Substitutions in a Minibinder Against a UPF0033 Domain-Containing Protein

The target was a bacterial UPF0033 domain-containing protein.

Target sequence: MMSGAPEQTVESLDLKGEVCPYTFVKTKLALEELQSGQVLRVIVDNPGSAANVPRSLHSEGHVVVDVTQLNDTDWAITVKKA

Starting binder sequence: SNAQQEAIALFRRMIAEMERLLRENPSLREHERDARKGIALVREVIRRMEHEEFSPSLIAAIENLLRDELEKLRRAKAAAQQ

Modelled complex:
Amino acid sequence: MMSGAPEQTVESLDLKGEVCPYTFVKTKLALEELQSGQVLRVIVDNPGSAANVPRSLHSEGHVVVDVTQLNDTDWAITVKKA
Amino acid sequence: SNAQQEAIALFRRMIAEMERLLRENPSLREHERDARKGIALVREVIRRMEHEEFSPSLIAAIENLLRDELEKLRRAKAAAQQ
């Protein structure tokens, strides 16, 4: 069974402990499994990924909905699959 | 597809080169754990690619990951020989 309402479905991906380019590759792998309009929330724990992952997703045409620093070390990246 | 099968063959060759570098250069022992994490990820990707079509952009991201990993090992080898 596919997920419910496509645009409001939020999938989570915890990538703490990973660095670029692994964070980007794993985010793209997760996005491949989603339908257009579905939302993925990705947690990273380094500033390089927090800067580079949103930039790379934007360049691929996805909508970066939000990038929020959760604490001193962690960021949440919310992206809507194009 | 033939393009995807060619990518699989390339990834296998790049992984084999990484394994050869690790085997033939004991000075790279401290890099082996991280290198093998990358190898394991790409082996999983290859396994999926044998049964699923992957987007060209994801395939390119995997190739770039492997090129970066190979370059890391080559730089570490060169540094250890100075």
């Amino acid at each position: 069974m596919m997920s419910g309402a496509p645009e409001q479905t939020v999938e989570s991906l915890d990538l703490k402990g990973e660095v670029c380019p692994y964070t980007f590759v794993k985010t793209k792998l997760a996005l491949e499994e989603l339908q257009s309009g579905q939302v993925l929330r990705v947690i990273v724990d380094n500033p390089g990924s927090a800067a580079n992952v949103p930039r790379s997703l934007h360049s691929e045409g996805h909508v970066v909905v939000d990038v929020t620093q959760l604490n001193d070390t962690d960021w949440a990246i919310t992206v809507k699959k194009a | 597809s033939n393009a995807q099968q060619e990518a699989i063959a390339l990834f296998r060759r790049m992984i084999a080169e990484m394994e050869r570098l690790l085997r033939e250069n004991p000075s790279l022992r401290e890099h082996e754990r991280d290198a093998r994490k990358g190898i394991a990820l790409v082996r999983e990707v290859i396994r999926r690619m044998e049964h699923e079509e992957f987007s060209p952009s994801l395939i390119a991201a995997i190739e770039n990951l492997l090129r970066d990993e190979l370059e890391k090992l080559r730089r570490a080898k060169a540094a250890a020989q100075q």

Every structure and binding outcome here was a prediction drawn from a modeled interface, not a measurement.

Trial 1. The binder with L58V was predicted to match the starting design, which served as the first template (the best design so far). Leu58, in the binder's third helix, lay against Lys28, Leu29 and Glu32 of the target. The shorter valine reached the same residues, which may be why the trimming made little difference. The template kept leucine.

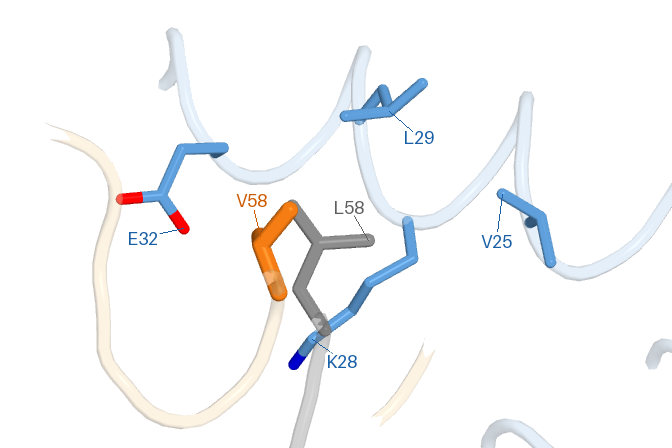
L58V, with the old side chain in gray, the new in orange, and target residues Val25, Lys28, Leu29 and Glu32 in blue. These views use one predicted model apiece and draw its polar contacts as dashes; only those that persist from model to model count as bonds in the text.

Trial 2. The L41F variant performed far better than the template in the prediction. Leu41, in the binder's second helix, touched target Tyr22 and Lys26, and phenylalanine kept both while extending to Val25 and Leu29. Its broad ring probably buried more of the nonpolar surface along these successive helical turns. L41F was carried forward.

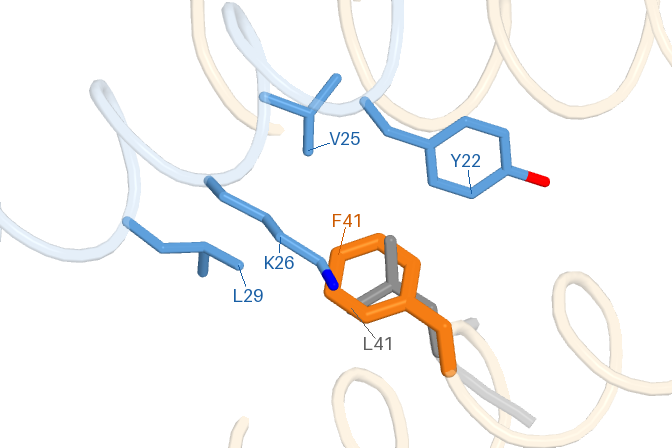
L41F beside target Tyr22, Val25, Lys26 and Leu29.

Trial 3. When S55R was applied, predicted binding went down. Ser55, in the loop before the binder's third helix, had formed a hydrogen bond with target Glu32. Arginine merely rested against Glu32 and made a salt bridge with target Glu60, while binder Ser57 lost its hydrogen bond to target Lys28. The new charge pair apparently did not repay the lost bonds, and the template was retained.

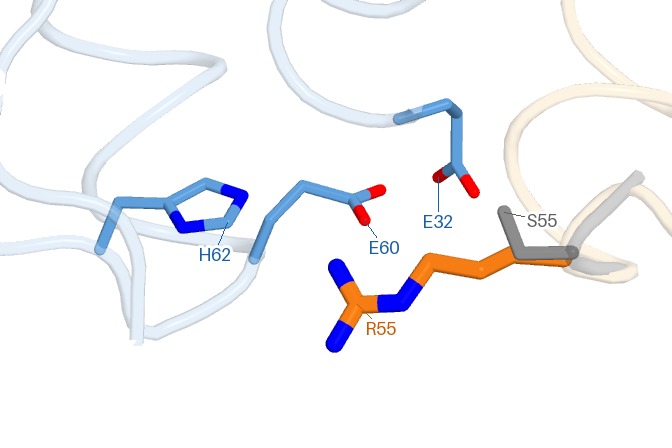
S55R with target Glu32, Glu60 and His62.

Trial 4. Given D68Q, binding was expected to improve. Asp68, in the binder's third helix, only grazed target Pro21, whereas glutamine settled against it. A longer, uncharged side chain plausibly suited the nonpolar proline ring better than a carboxylate, which is costly to withdraw from water. D68Q joined L41F in the template.

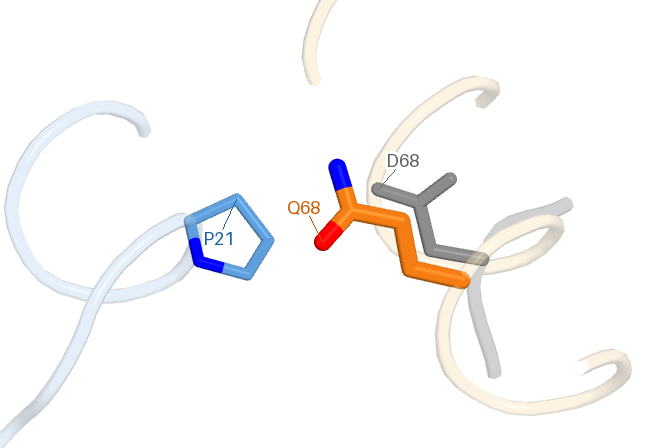
D68Q next to target Pro21.

Trial 5. For E69Q, the predicted verdict was strongly unfavorable. Glu69, in the binder's third helix, both lay against target Tyr22 and formed a hydrogen bond with it, but glutamine made only a glancing contact. Although the two side chains are similar in size, a carboxylate is the stronger acceptor for a tyrosine hydroxyl, which may account for the difference. Glu69 stayed.

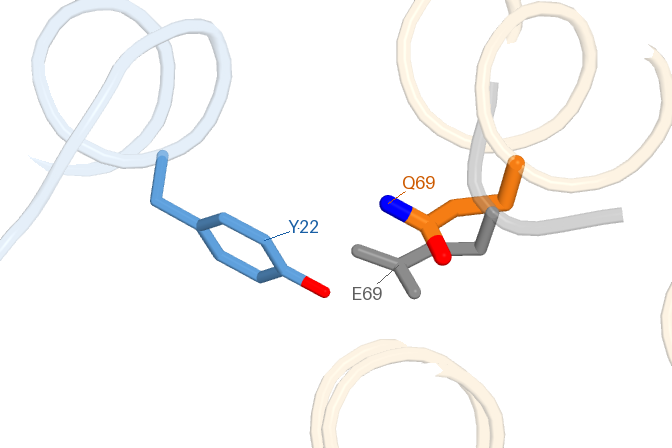
E69Q next to target Tyr22.

Trial 6. Judged against the template, L58F conferred improved binding in the model. Phenylalanine met the same target residues as leucine, namely Lys28, Leu29 and Glu32, and perhaps covered them more fully. In the binder's loop, Phe54 gained a contact with target Glu32 and Ser55 added a backbone hydrogen bond to it, although binder Ala61 parted from target Phe24. Some of the benefit may therefore have come from a better seated loop. L58F entered the template.

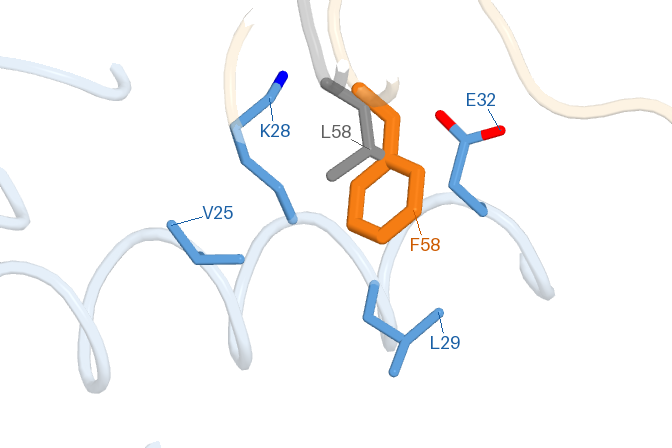
L58F among target Val25, Lys28, Leu29 and Glu32.

Trial 7. The binder with F41A was predicted to underperform the template by a wide margin. Alanine still touched target Tyr22 and Val25 but no longer reached Lys26 or Leu29, and the binder shifted. Its Asp34, Glu44 and Ala61 picked up target Val19, Leu29 and Phe24, respectively, while its Ser55 and Ser57 lost their hydrogen bonds. The large ring thus seemed to hold other parts of the interface in register, and it was kept.

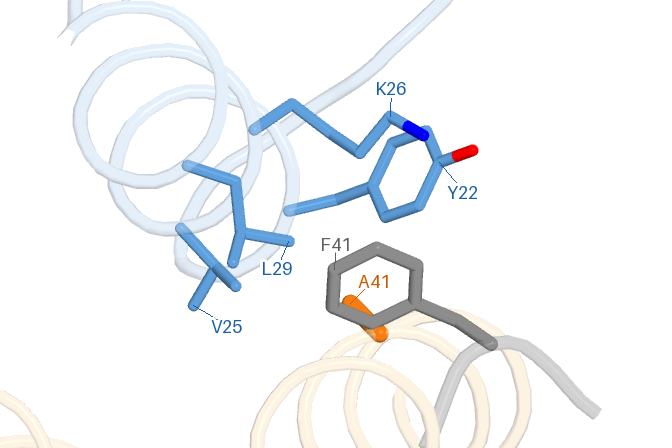
F41A beside target Tyr22, Val25, Lys26 and Leu29.

Trial 8. The S57W variant performed far worse than the template in the prediction. Ser57, early in the binder's third helix, had made a hydrogen bond to target Lys28. Tryptophan instead leaned on Lys28 and target Glu60, and binder Ala61 lost touch with Lys28. A bulky ring was probably a poor exchange for a small hydroxyl among these charged residues. The template was unchanged.

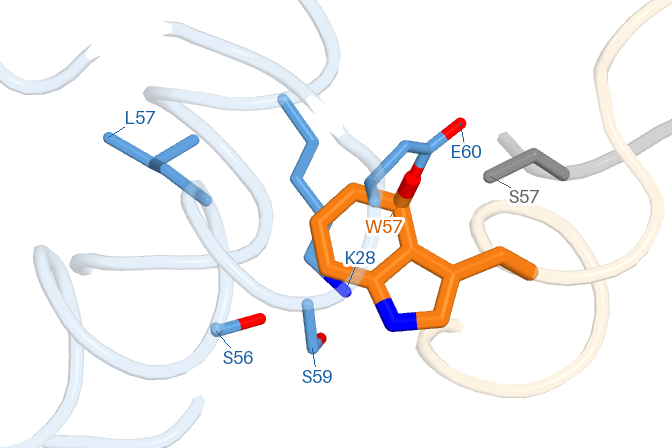
S57W with nearby target residues, including Lys28, Ser56 and Glu60.

Trial 9. When F41D was applied, predicted binding fell steeply. The variant could not be placed reliably on the target, so no new contacts could be assigned. Phe41 had covered target Tyr22, Val25, Lys26 and Leu29, and aspartate would presumably have given up that packing while bringing a charge to a largely nonpolar patch. The substitution was discarded.

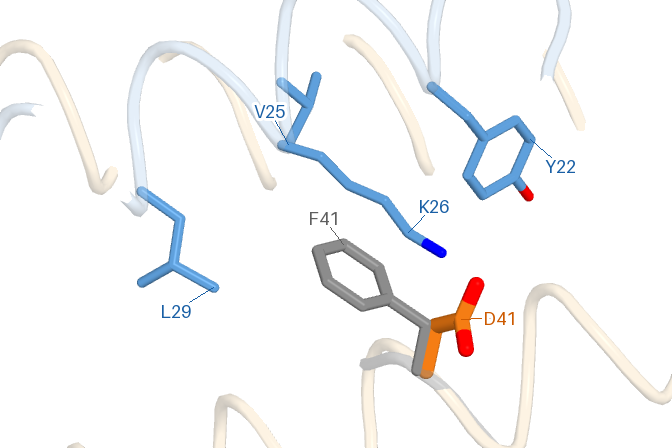
F41D, laid onto the template's pose, with target Tyr22, Val25, Lys26 and Leu29.

Trial 10. Given F58M, binding was expected to diminish. Methionine preserved the contacts with target Lys28, Leu29 and Glu32, but Glu32 lost its contact with binder Phe54 and its backbone hydrogen bond with binder Ser55. Both interactions had arrived with Phe58, which supported the idea that the rigid ring helped to position the loop. Phe58 remained.

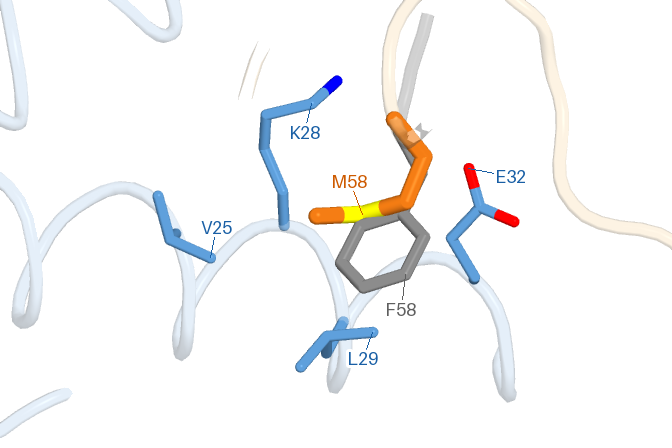
F58M among target Val25, Lys28, Leu29 and Glu32.

Trial 11. For F54K, the computed verdict was unfavorable. Phe54, in the binder's loop, had rested on target Leu29 and Glu32, and lysine kept only Glu32. No salt bridge appeared despite the acidic residues nearby, so the substitution seemed to surrender hydrophobic cover of Leu29 for little return. It was not adopted.

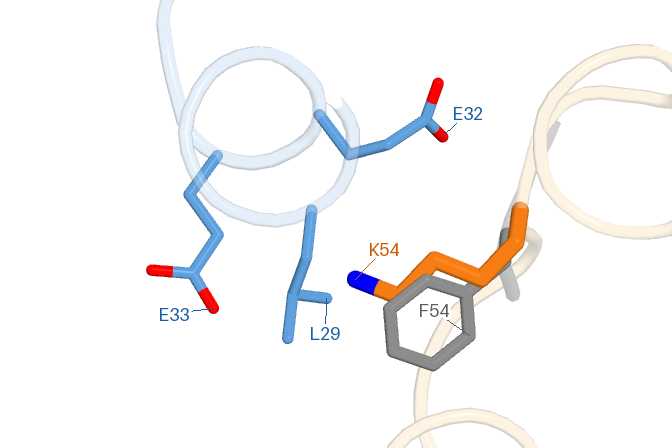
F54K with target Leu29, Glu32 and Glu33.

Trial 12. Judged against the template, F41E conferred greatly diminished binding in the model. As with aspartate, no dependable bound arrangement emerged. The extra methylene of glutamate probably did nothing to relieve the mismatch between a carboxylate and the surface around target Val25 and Leu29. The template kept Phe41.

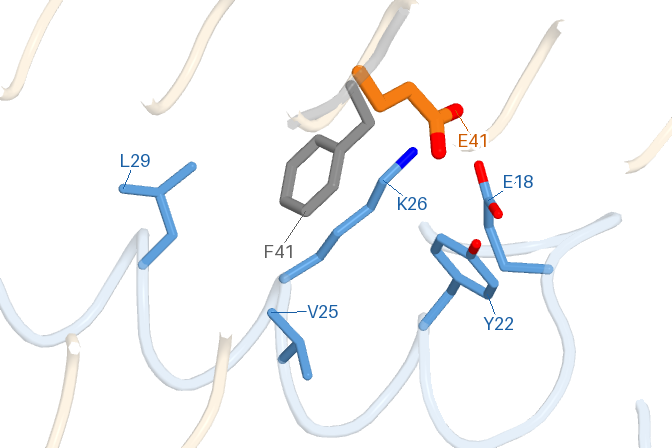
F41E, laid onto the template's pose, with target Glu18, Tyr22, Val25, Lys26 and Leu29.

Trial 13. The binder with F58V was predicted to underperform the template. Valine still met target Lys28, Leu29 and Glu32, but the binder's loop lost the same interactions with Glu32 as it had with methionine. Valine had been neutral against leucine in the first trial; here it was compared with phenylalanine, which apparently gave the loop support that neither aliphatic residue supplied. The template stood.

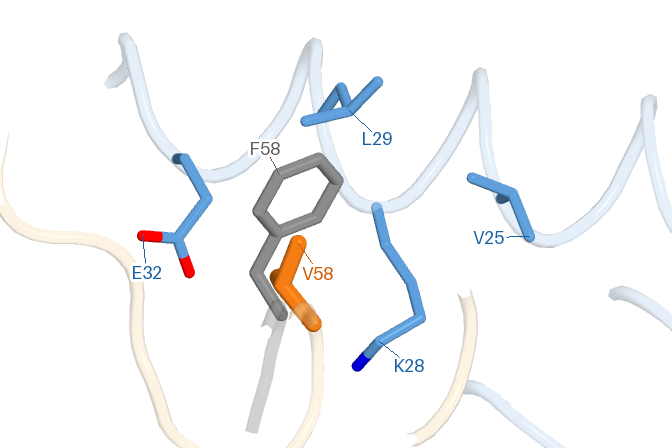
F58V among target Val25, Lys28, Leu29 and Glu32.

Trial 14. The L65M variant performed far worse than the template in the prediction. Leu65, in the binder's third helix, sat against target Pro21, Tyr22 and Val25, and so did methionine, leaving the result unexplained by the contacts. Branched leucine may have fitted more snugly than the flexible methionine chain. Leu65 was retained.

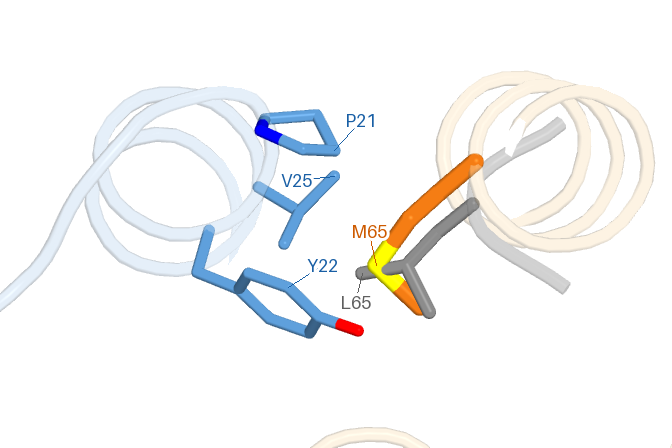
L65M with target Pro21, Tyr22 and Val25.

Trial 15. When R48D was applied, predicted binding dropped sharply. Arg48, in the binder's second helix, had formed a salt bridge with target Glu33, whereas the variant's position on the target was too uncertain to interpret. Reversing the charge would be expected to remove that bridge and could have turned attraction into repulsion. Arg48 stayed.

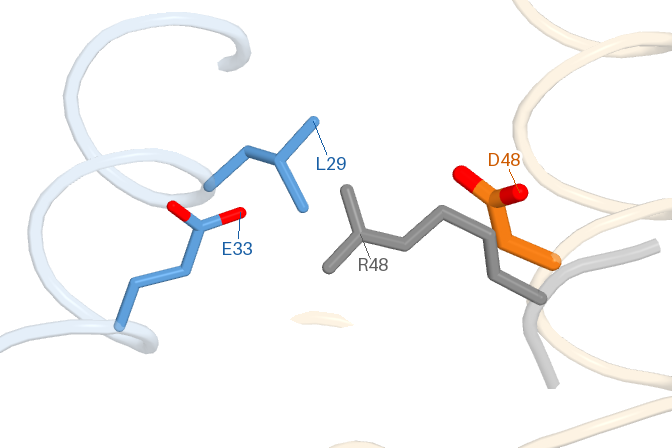
R48D, laid onto the template's pose, with target Leu29 and Glu33.

Trial 16. Given F58Y, binding was expected to be much weaker. The model offered no trustworthy complex, although tyrosine differs from phenylalanine by only a hydroxyl. Where the ring had pressed against target Lys28, Leu29 and Glu32, that group may have lacked either room or a hydrogen-bonding partner. Phe58 was kept.

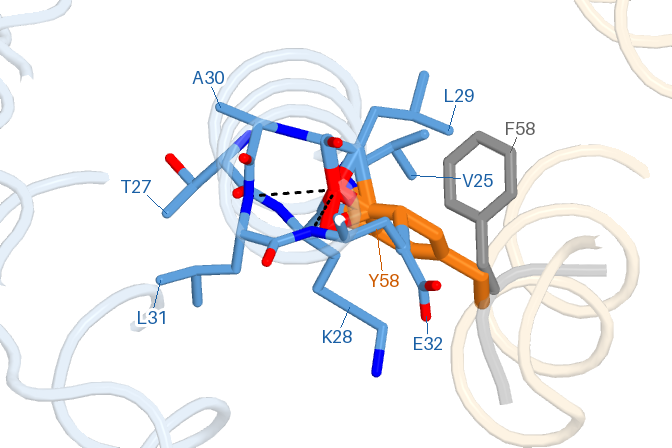
F58Y, laid onto the template's pose, with target residues including Lys28, Leu29, Leu31 and Glu32.

Trial 17. For S55R, now made in a template that also carried D68Q and L58F, the predicted verdict was strongly unfavorable. Arginine again paired with target Glu60, but the side-chain and backbone hydrogen bonds to target Glu32 were lost. Binder Phe58 traded target Glu32 for Val25, and target Lys28 lost its bond to binder Ser57 and its contact with binder Ala61. The penalty exceeded that in the third trial, perhaps because a better seated loop had more to lose. Ser55 remained.

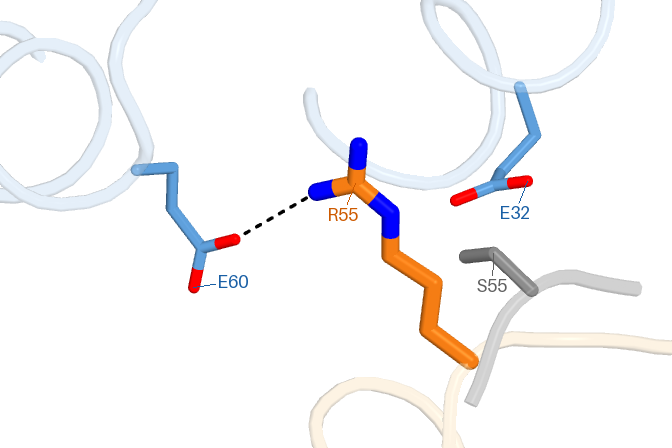
S55R with target Glu32 and Glu60.

Trial 18. Judged against the template, A61L conferred greatly diminished binding in the model. Ala61, in the binder's third helix, touched target Lys28, and leucine added Phe24 and Val25. However, binder Ser57 lost its hydrogen bond to Lys28, and binder Leu65 came away from Val25. The larger side chain seemed to gain its contacts by displacing its neighbors, and it was not adopted.

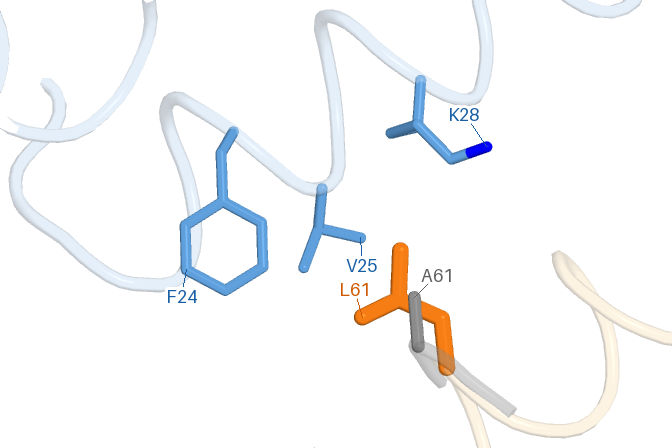
A61L with target Phe24, Val25 and Lys28.

The best design overall carried L41F, L58F and D68Q. It was predicted to bind far better than the starting design, and its interface was modeled with confidence.

Final binder sequence: SNAQQEAIALFRRMIAEMERLLRENPSLREHERDARKGIAFVREVIRRMEHEEFSPSFIAAIENLLRQELEKLRRAKAAAQQ

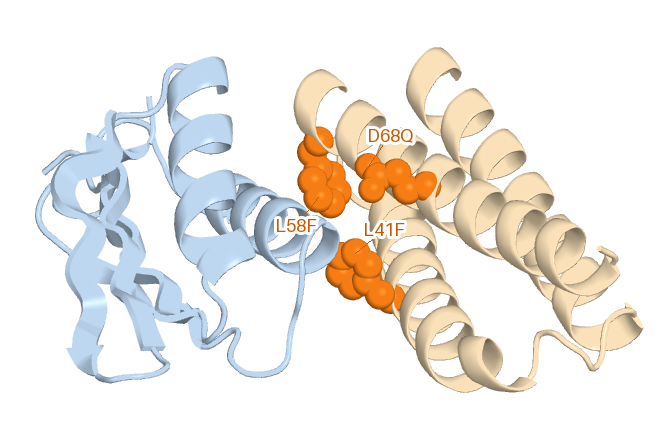
The whole final complex, with the target in pale blue, the binder in pale orange, and side chains that differ from the start as orange spheres.

The predictions favored a binder that covered the target's helical surface at Pro21, Tyr22, Val25 and Leu29 with closely fitted nonpolar side chains. On the binder, this meant phenylalanine at positions 41, 54 and 58 and leucine at 65, with neutral glutamine preferred to aspartate at 68. They also favored specific polar partners around that core: binder Arg48 for target Glu33, binder Ser55 for target Glu32, binder Ser57 for target Lys28, and binder Glu69 for target Tyr22.

The predictions disfavored a small or acidic residue at binder position 41, charge reversal at 48, lysine at 54, methionine at 65 and an amide in place of the carboxylate at 69. At 58, aliphatic side chains fell short of phenylalanine, and tyrosine fell far short. Positions 55, 57 and 61 fared best when kept small, since the larger residues tried there made new contacts at the expense of existing hydrogen bonds.